# Fitting a minibinder to a Micromonospora protein

The target is a polyketide cyclase/dehydrase/lipid transport protein from Micromonospora, or possibly one domain of it. The site comprises a stretch of β-sheet, a neighbouring helix and nearby loops.

Target sequence: MEVRGRWWNGSWGRMARRDIWLLSDGRLWKVRGRHGGDGGLQVSYDFTDEGSARKMVDRMMKTSAGTWRDLTEAVQQEANRRRAH

Starting minibinder, 81 residues: MEKLKLVDSMYVPFDYGFDIDKVILAILKRYGSKTATVPFDGDSIDLYNFKVRIGDKTFKVVVTDVKKKGATVKVYEVLEQ

This is the structural model for those sequences.
Amino acid sequence: MEVRGRWWNGSWGRMARRDIWLLSDGRLWKVRGRHGGDGGLQVSYDFTDEGSARKMVDRMMKTSAGTWRDLTEAVQQEANRRRAH
Amino acid sequence: MEKLKLVDSMYVPFDYGFDIDKVILAILKRYGSKTATVPFDGDSIDLYNFKVRIGDKTFKVVVTDVKKKGATVKVYEVLEQ
């Protein structure tokens, strides 16, 4: 699956850090949340349409403190670099 | 049909109103697990009545008595596949 969205709430540490991934292979969509940074608790939600998946991303951001930072372009650029050799 | 066994009942507090992630995180912490998946079930996720897979087990989660500061969460183990 490819990364279609990637966000971080700008907070650090196990208590406050939240990360969100939006993933898709063109047919299936997955929203992954991680609470507490590396090694933290992960919750994934499966969807069959982009709209429903993006609504879940929005819901997760609205229920979390912090300033959400969009890392999508950086992650996509890194992925493109790997494919280019 | 599914055969369900009630395995837990807990109060889950919220900071900013209903938060399905906090519900699932509370279950993960109680179960001592790191990862949960809410599988696709043919339609939009019912935020108050959903399945979650943790390890090799599937649970049905029912959220009731929803108030501003928290909700009652009942967890059922799915005994038939």

All structures here are computed, and every verdict on binding comes from a prediction rather than a measurement. Each round makes one or more swaps in the current lead, the best binder so far, and only a predicted improvement is carried forward.

## The binder's loops and first helix

Problem 1. Binder Ser44 sits in a loop, with no lasting target contact. Does S44Y improve binding, or is it a liability?

Solution. Neither; it is predicted to be about neutral. The tyrosine also finds no steady partner, which probably explains the result, although binder Leu28 now meets target Leu41.

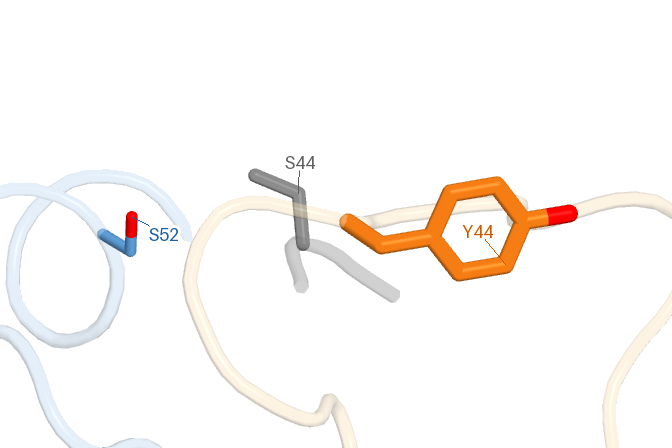
S44Y near target Ser52, with the old side chain in gray, the new one in orange and the target in blue. In every panel, a dashed line is a polar contact in that particular model; only those that persist from model to model count as bonds in the text.

Problem 2. Ile24, in the binder's first helix, rests against target Val43 and Tyr45. Would you estimate that I24Y improves, impairs or maintains binding?

Solution. It likely impairs binding severely, and the prediction yields no reliable complex. A long aromatic side chain may not fit between the helix and the target strand.

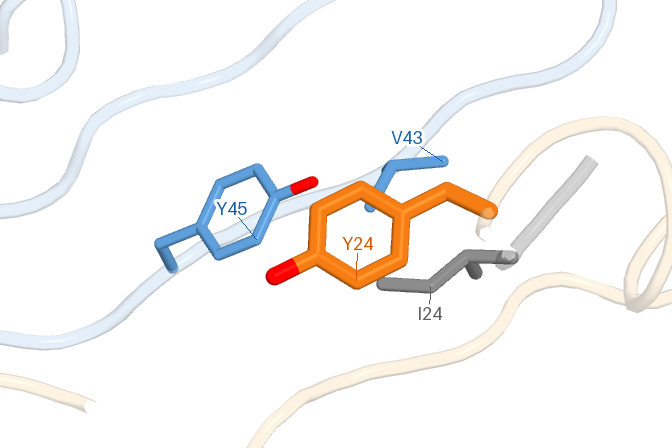
I24Y laid onto the earlier design's pose, beside target Val43 and Tyr45.

Problem 3. Binder loop residue Asp19 touches target Thr63. Would the D19F variant bind less well than the current lead?

Solution. Yes, it is predicted to bind less well. Phe19 has no stable partner. Binder Gly17 gains a backbone hydrogen bond to target Thr63, and binder Phe18 meets target Met56 and Arg59, but binder Leu47 loses that arginine. The rearrangement seems to cost more than it returns.

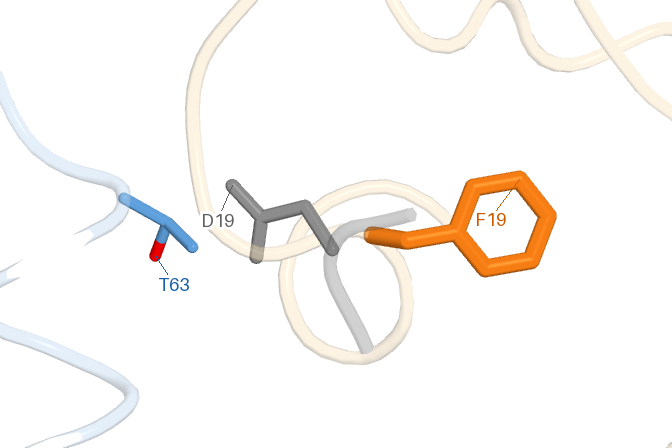
D19F with target Thr63.

Problem 4. Leu25, on the binder helix, lies against target His35 and Leu41. How would you characterise the impact of L25A on the bound state?

Solution. The modelled bound state is about as stable as before. Ala25 keeps only the His35 contact, while binder Leu28 takes up target Leu41, perhaps compensating. Binder Asp19 also gains a salt bridge to target Arg18.

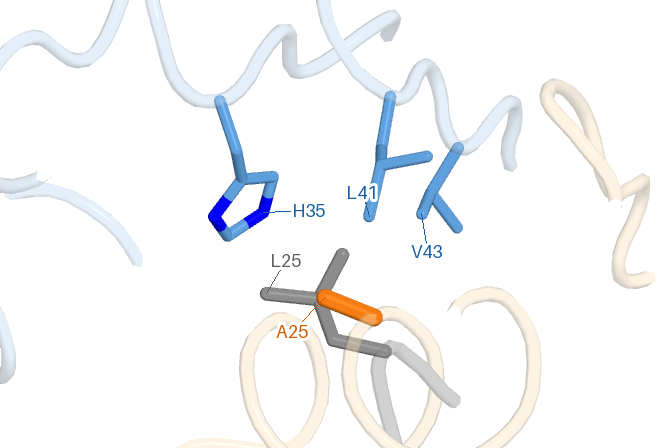
L25A with target His35, Leu41 and Val43.

## The paired strands and the adjoining helix

Problem 5. Binder loop residue Tyr16 touches target Thr63. Val38, in the binder's second strand, makes backbone hydrogen bonds with target Ser44 and Asp46 and leans on target Tyr45. What do Y16L and V38T together do to affinity?

Solution. They leave predicted affinity about unchanged. Leu16 reaches target Thr63 and Ser64, Thr38 keeps the valine's contacts, and binder Asp19 forms a salt bridge with target Arg18. Threonine shares valine's size and β-branched shape, which plausibly preserves the strand pairing.

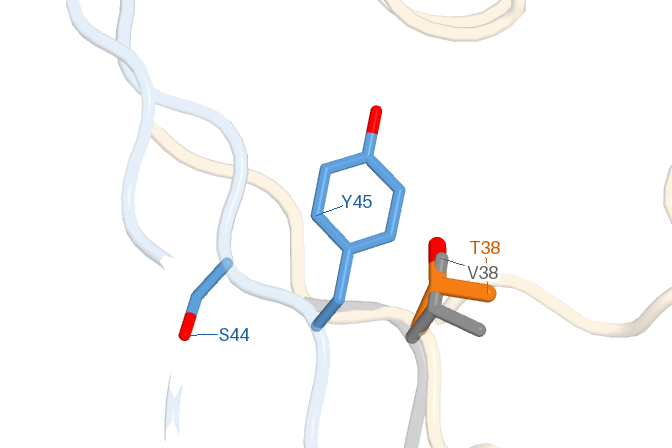
V38T with target Ser44 and Tyr45.

Problem 6. The current lead still has Val38, paired with the target strand beside its Tyr45. What would you expect V38Q to do to binding strength, if anything?

Solution. It is expected to weaken binding greatly, and no dependable pose emerges. Glutamine is longer, polar and lacks the β-branch that favors strands, so it may disturb both packing and pairing.

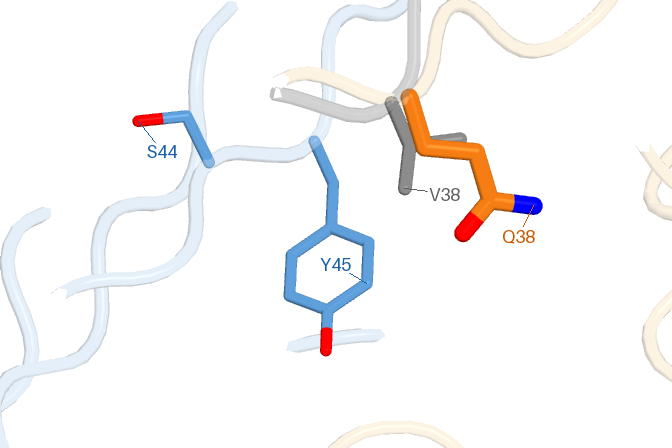
V38Q with target Ser44 and Tyr45.

Problem 7. V38Y puts an aromatic ring where the same binder valine meets target Tyr45. Does it improve binding, or is it a liability?

Solution. It is a serious predicted liability, leaving the binder's placement uncertain. Taken with the threonine and glutamine results, this suggests that compact shape matters more here than hydrophobicity alone.

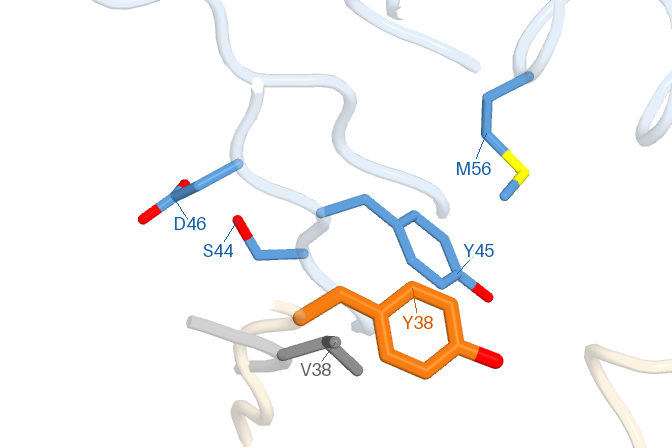
V38Y with target Ser44, Tyr45, Asp46 and Met56.

Problem 8. Binder Ile24 offers a hydrocarbon surface to target Val43 and Tyr45. Is I24Q likely to improve, impair or maintain binding?

Solution. It sharply impairs predicted binding, with no trustworthy bound arrangement. Burying an amide against these largely nonpolar side chains probably strips away its water without supplying replacement hydrogen bonds.

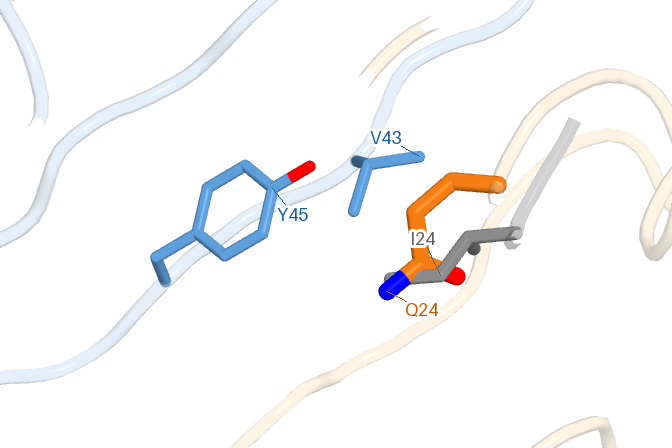
I24Q with target Val43 and Tyr45.

Problem 9. Binder Leu25 contacts target His35 and Leu41, while binder strand residue Ala36 pairs its backbone with target Gln42 and Ser44. Would a variant with L25W and A36W bind less well than the current lead?

Solution. Yes, far less well in the prediction, which cannot settle on a complex. The tryptophans may crowd the interface, though neither can be blamed individually.

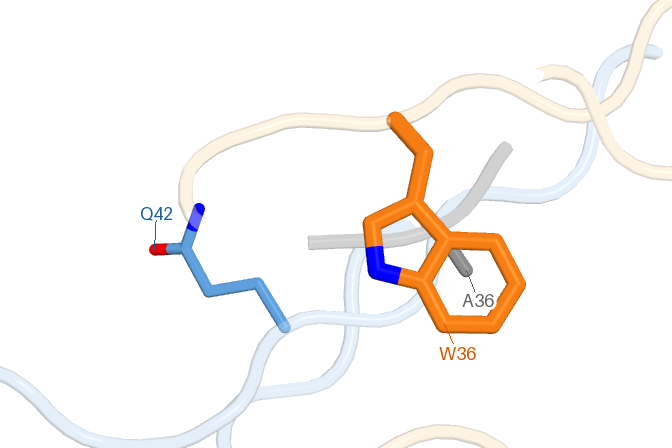
A36W laid onto the earlier design's pose, beside target Gln42.

## Between the target's sheet and helix

Problem 10. Binder helix residue Asp21 hydrogen-bonds to target Tyr45 and touches both it and target Met60. Binder loop residue Lys68 has no regular target partner. How do D21S and K68A affect the bound state?

Solution. The modelled bound state is destabilised. Ser21 only grazes Tyr45, and Ala68 remains unengaged. A new hydrogen bond from binder Asp19 to target Thr63 and contact between binder Leu28 and target Leu41 do not make up the loss. Position 21 is the likelier cause, but it is not tested alone.

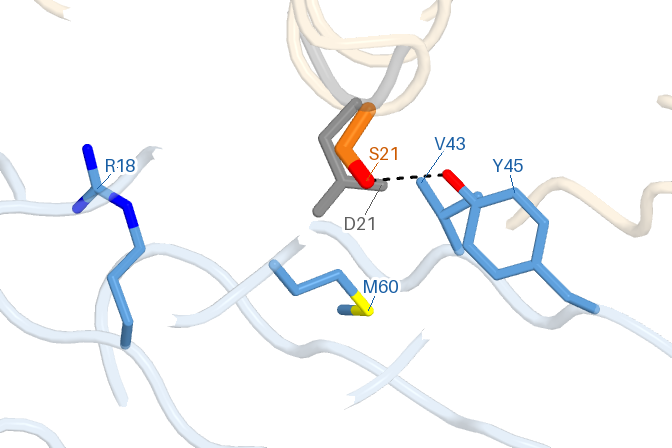
D21S with target Arg18, Val43, Tyr45 and Met60.

Problem 11. Leu47, in a binder loop, lies against Arg59 of the target helix. What does L47A do to affinity?

Solution. It lowers predicted affinity. Alanine scarcely reaches Arg59, suggesting that this position needs enough length to cover the arginine's hydrocarbon stem.

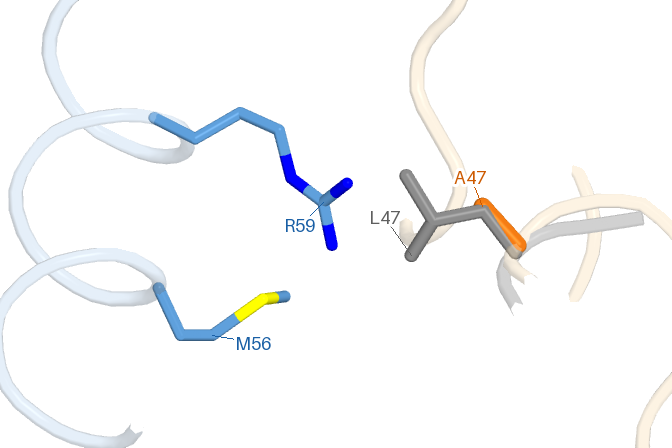
L47A with target Met56 and Arg59.

Problem 12. I24V removes one carbon from binder Ile24, which contacts target Val43 and Tyr45. What would you expect it to do to binding strength?

Solution. It is expected to strengthen binding, and the variant becomes the current lead. Val24 keeps Val43 but gives up Tyr45. Binder Asp19 now lies against target Arg59 in a salt bridge, and binder Lys22 hydrogen-bonds to the backbone of target Thr63. A smaller, still nonpolar side chain may let the helix settle into a better position.

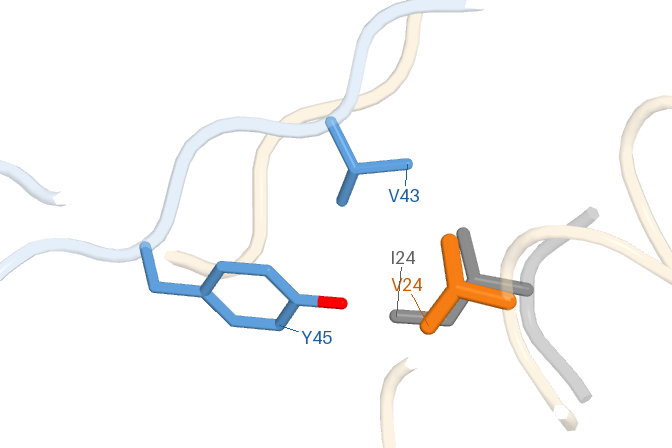
I24V with target Val43 and Tyr45.

Problem 13. Binder loop residue Phe18 only brushes target Thr63. Does F18S improve binding, or is it a liability?

Solution. It is a predicted liability. Ser18 skims target Arg59, Met60 and Thr63, and binder Asp21 gains a hydrogen bond to target His35. However, binder Tyr16 and Lys22 lose their contacts with Thr63, and binder Asp19 loses its packing against Arg59. The ring may help by holding its neighbours in place.

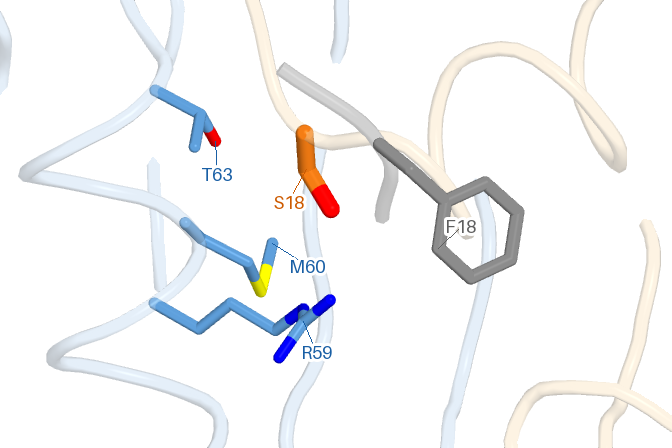
F18S with target Arg59, Met60 and Thr63, the old binder laid onto the new pose.

Problem 14. Binder Asp21 hydrogen-bonds to target Tyr45 and touches target Met60, while binder loop residue Ile45 rests on target Tyr45 and Phe47. Would you estimate that D21H with I45L improves, impairs or maintains binding?

Solution. The pair improves predicted binding and joins I24V in the current lead. His21 keeps the hydrogen bond and nestles among target Gly33, Val43, Tyr45 and Met60, whereas Leu45 only grazes target Phe47, Ser52 and Arg59. Binder Val24 regains target Tyr45 as binder Ile20 leaves it. Binder Phe40 adds a backbone hydrogen bond to target Asp46, and binder Asp19 lets go of Arg59. Histidine's ability to combine hydrogen bonding with ring packing may explain the gain, but the swaps' effects cannot be separated.

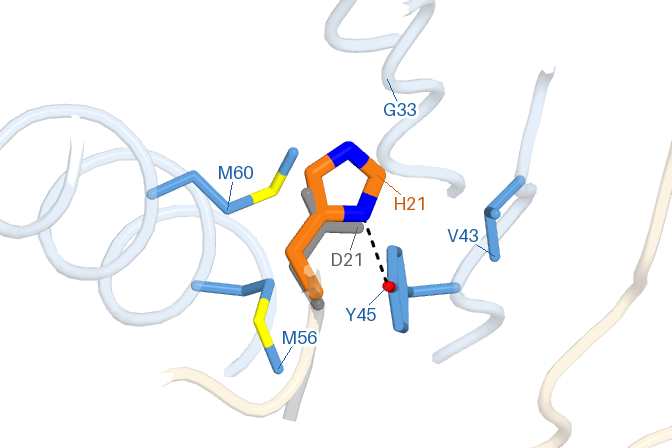
D21H with target Gly33, Val43, Tyr45, Met56 and Met60.

## The strand's end and the following loop

Problem 15. Pro39, in the binder's second strand, lightly touches target Asp46. Would the P39T variant bind less well than the current lead?

Solution. Yes, it is predicted to bind far less well. Thr39 makes the same slight contact, but binder Phe40 loses its backbone bond to Asp46. New contacts from binder Lys34, Phe40 and Asp43 to target Leu41, Tyr45 and Phe47, respectively, do not rescue it. Proline's rigidity may keep the strand's end aligned.

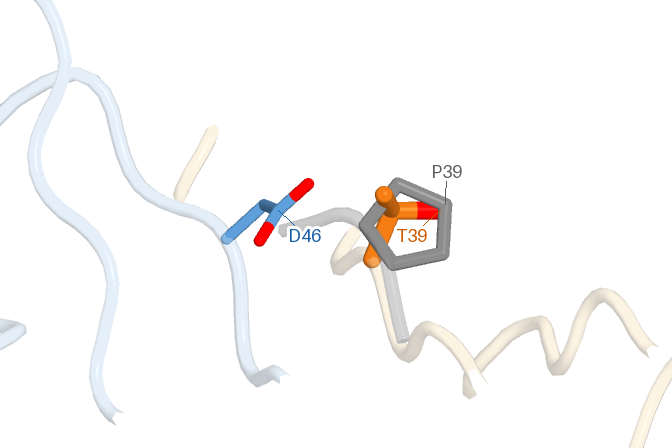
P39T with target Asp46.

Problem 16. In the binder loop, Leu45 skims target Phe47, Ser52 and Arg59, and binder Leu47 leans on that arginine. How would you characterise the impact of L45D with L47Y on the bound state?

Solution. Its computed stability is essentially unaltered, so neither swap is kept. Asp45 meets target Phe47 and hydrogen-bonds to Ser52, Tyr47 covers target Met56 and Arg59, and binder Phe40 reaches target Tyr45. The cost of partly burying a charge may offset these additions.

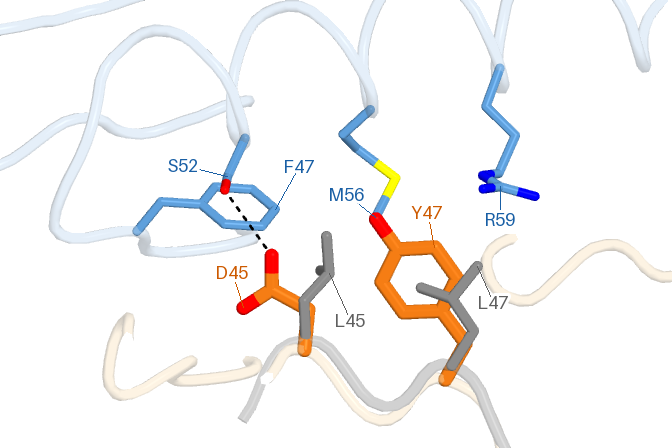
L45D and L47Y with target Phe47, Ser52, Met56 and Arg59.

Problem 17. Binder loop residue Phe40 shares a backbone hydrogen bond with target Asp46 and sits against target Phe47. What does F40W do to affinity?

Solution. It lowers predicted affinity steeply. Trp40 spreads across target Asp46, Phe47 and Thr48, and binder Lys34 meets target Leu41, but the backbone bond disappears. The larger ring may push the chains out of alignment.

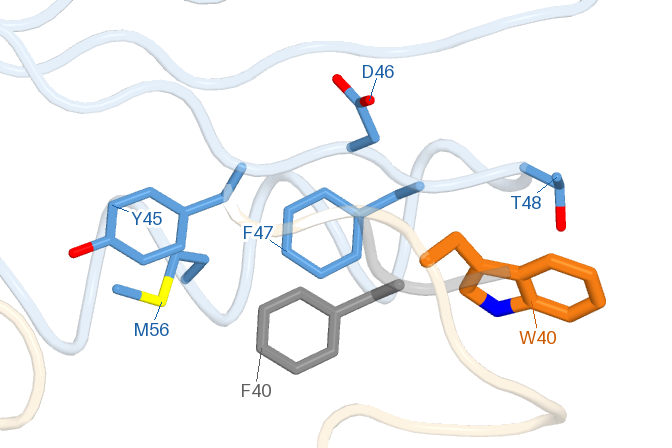
F40W with target Tyr45, Asp46, Phe47, Thr48 and Met56.

## The whole interface

The best design carries I24V, D21H and I45L. It is predicted to bind far better than the start, and its interface is modelled with confidence.

Final sequence: MEKLKLVDSMYVPFDYGFDIHKVVLAILKRYGSKTATVPFDGDSLDLYNFKVRIGDKTFKVVVTDVKKKGATVKVYEVLEQ

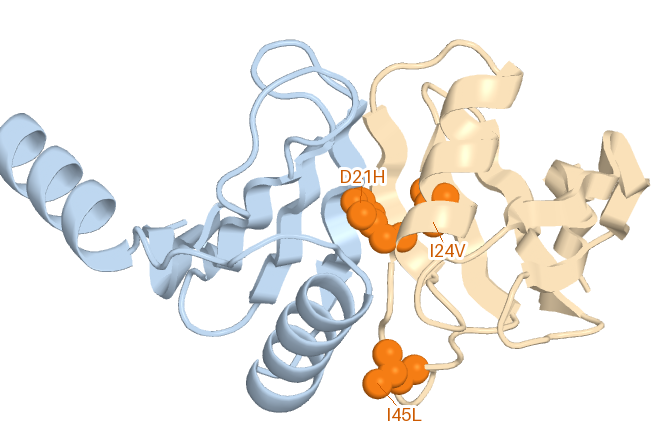
The final complex, with the target in pale blue, the binder in pale orange and the changed side chains as orange spheres.

The predictions favor a binder whose backbone, at positions 34, 36, 38 and 40, pairs with target Gln42, Ser44 and Asp46. Binder position 38 suits a compact β-branched residue, with Pro39 and Phe40 retained after it.

On the binder helix, they favor small, nonpolar valine at 24, against target Val43 and Tyr45. Position 21 appears to need both packing and a hydrogen bond to that tyrosine, as histidine provides, though it is tested only alongside I45L. Near the target helix, binder Phe18 and Asp19 are worth keeping, as is a side chain at 47 long enough to cover target Arg59. Binder positions 16 and 44 seem more forgiving, and 25 accepts alanine.

The predictions argue against tyrosine or glutamine at binder positions 24 and 38, tryptophan at 40 or at 25 and 36 together, and very small residues at 18, 47 and probably 21. Added contact seems to help little when the strand pairing suffers.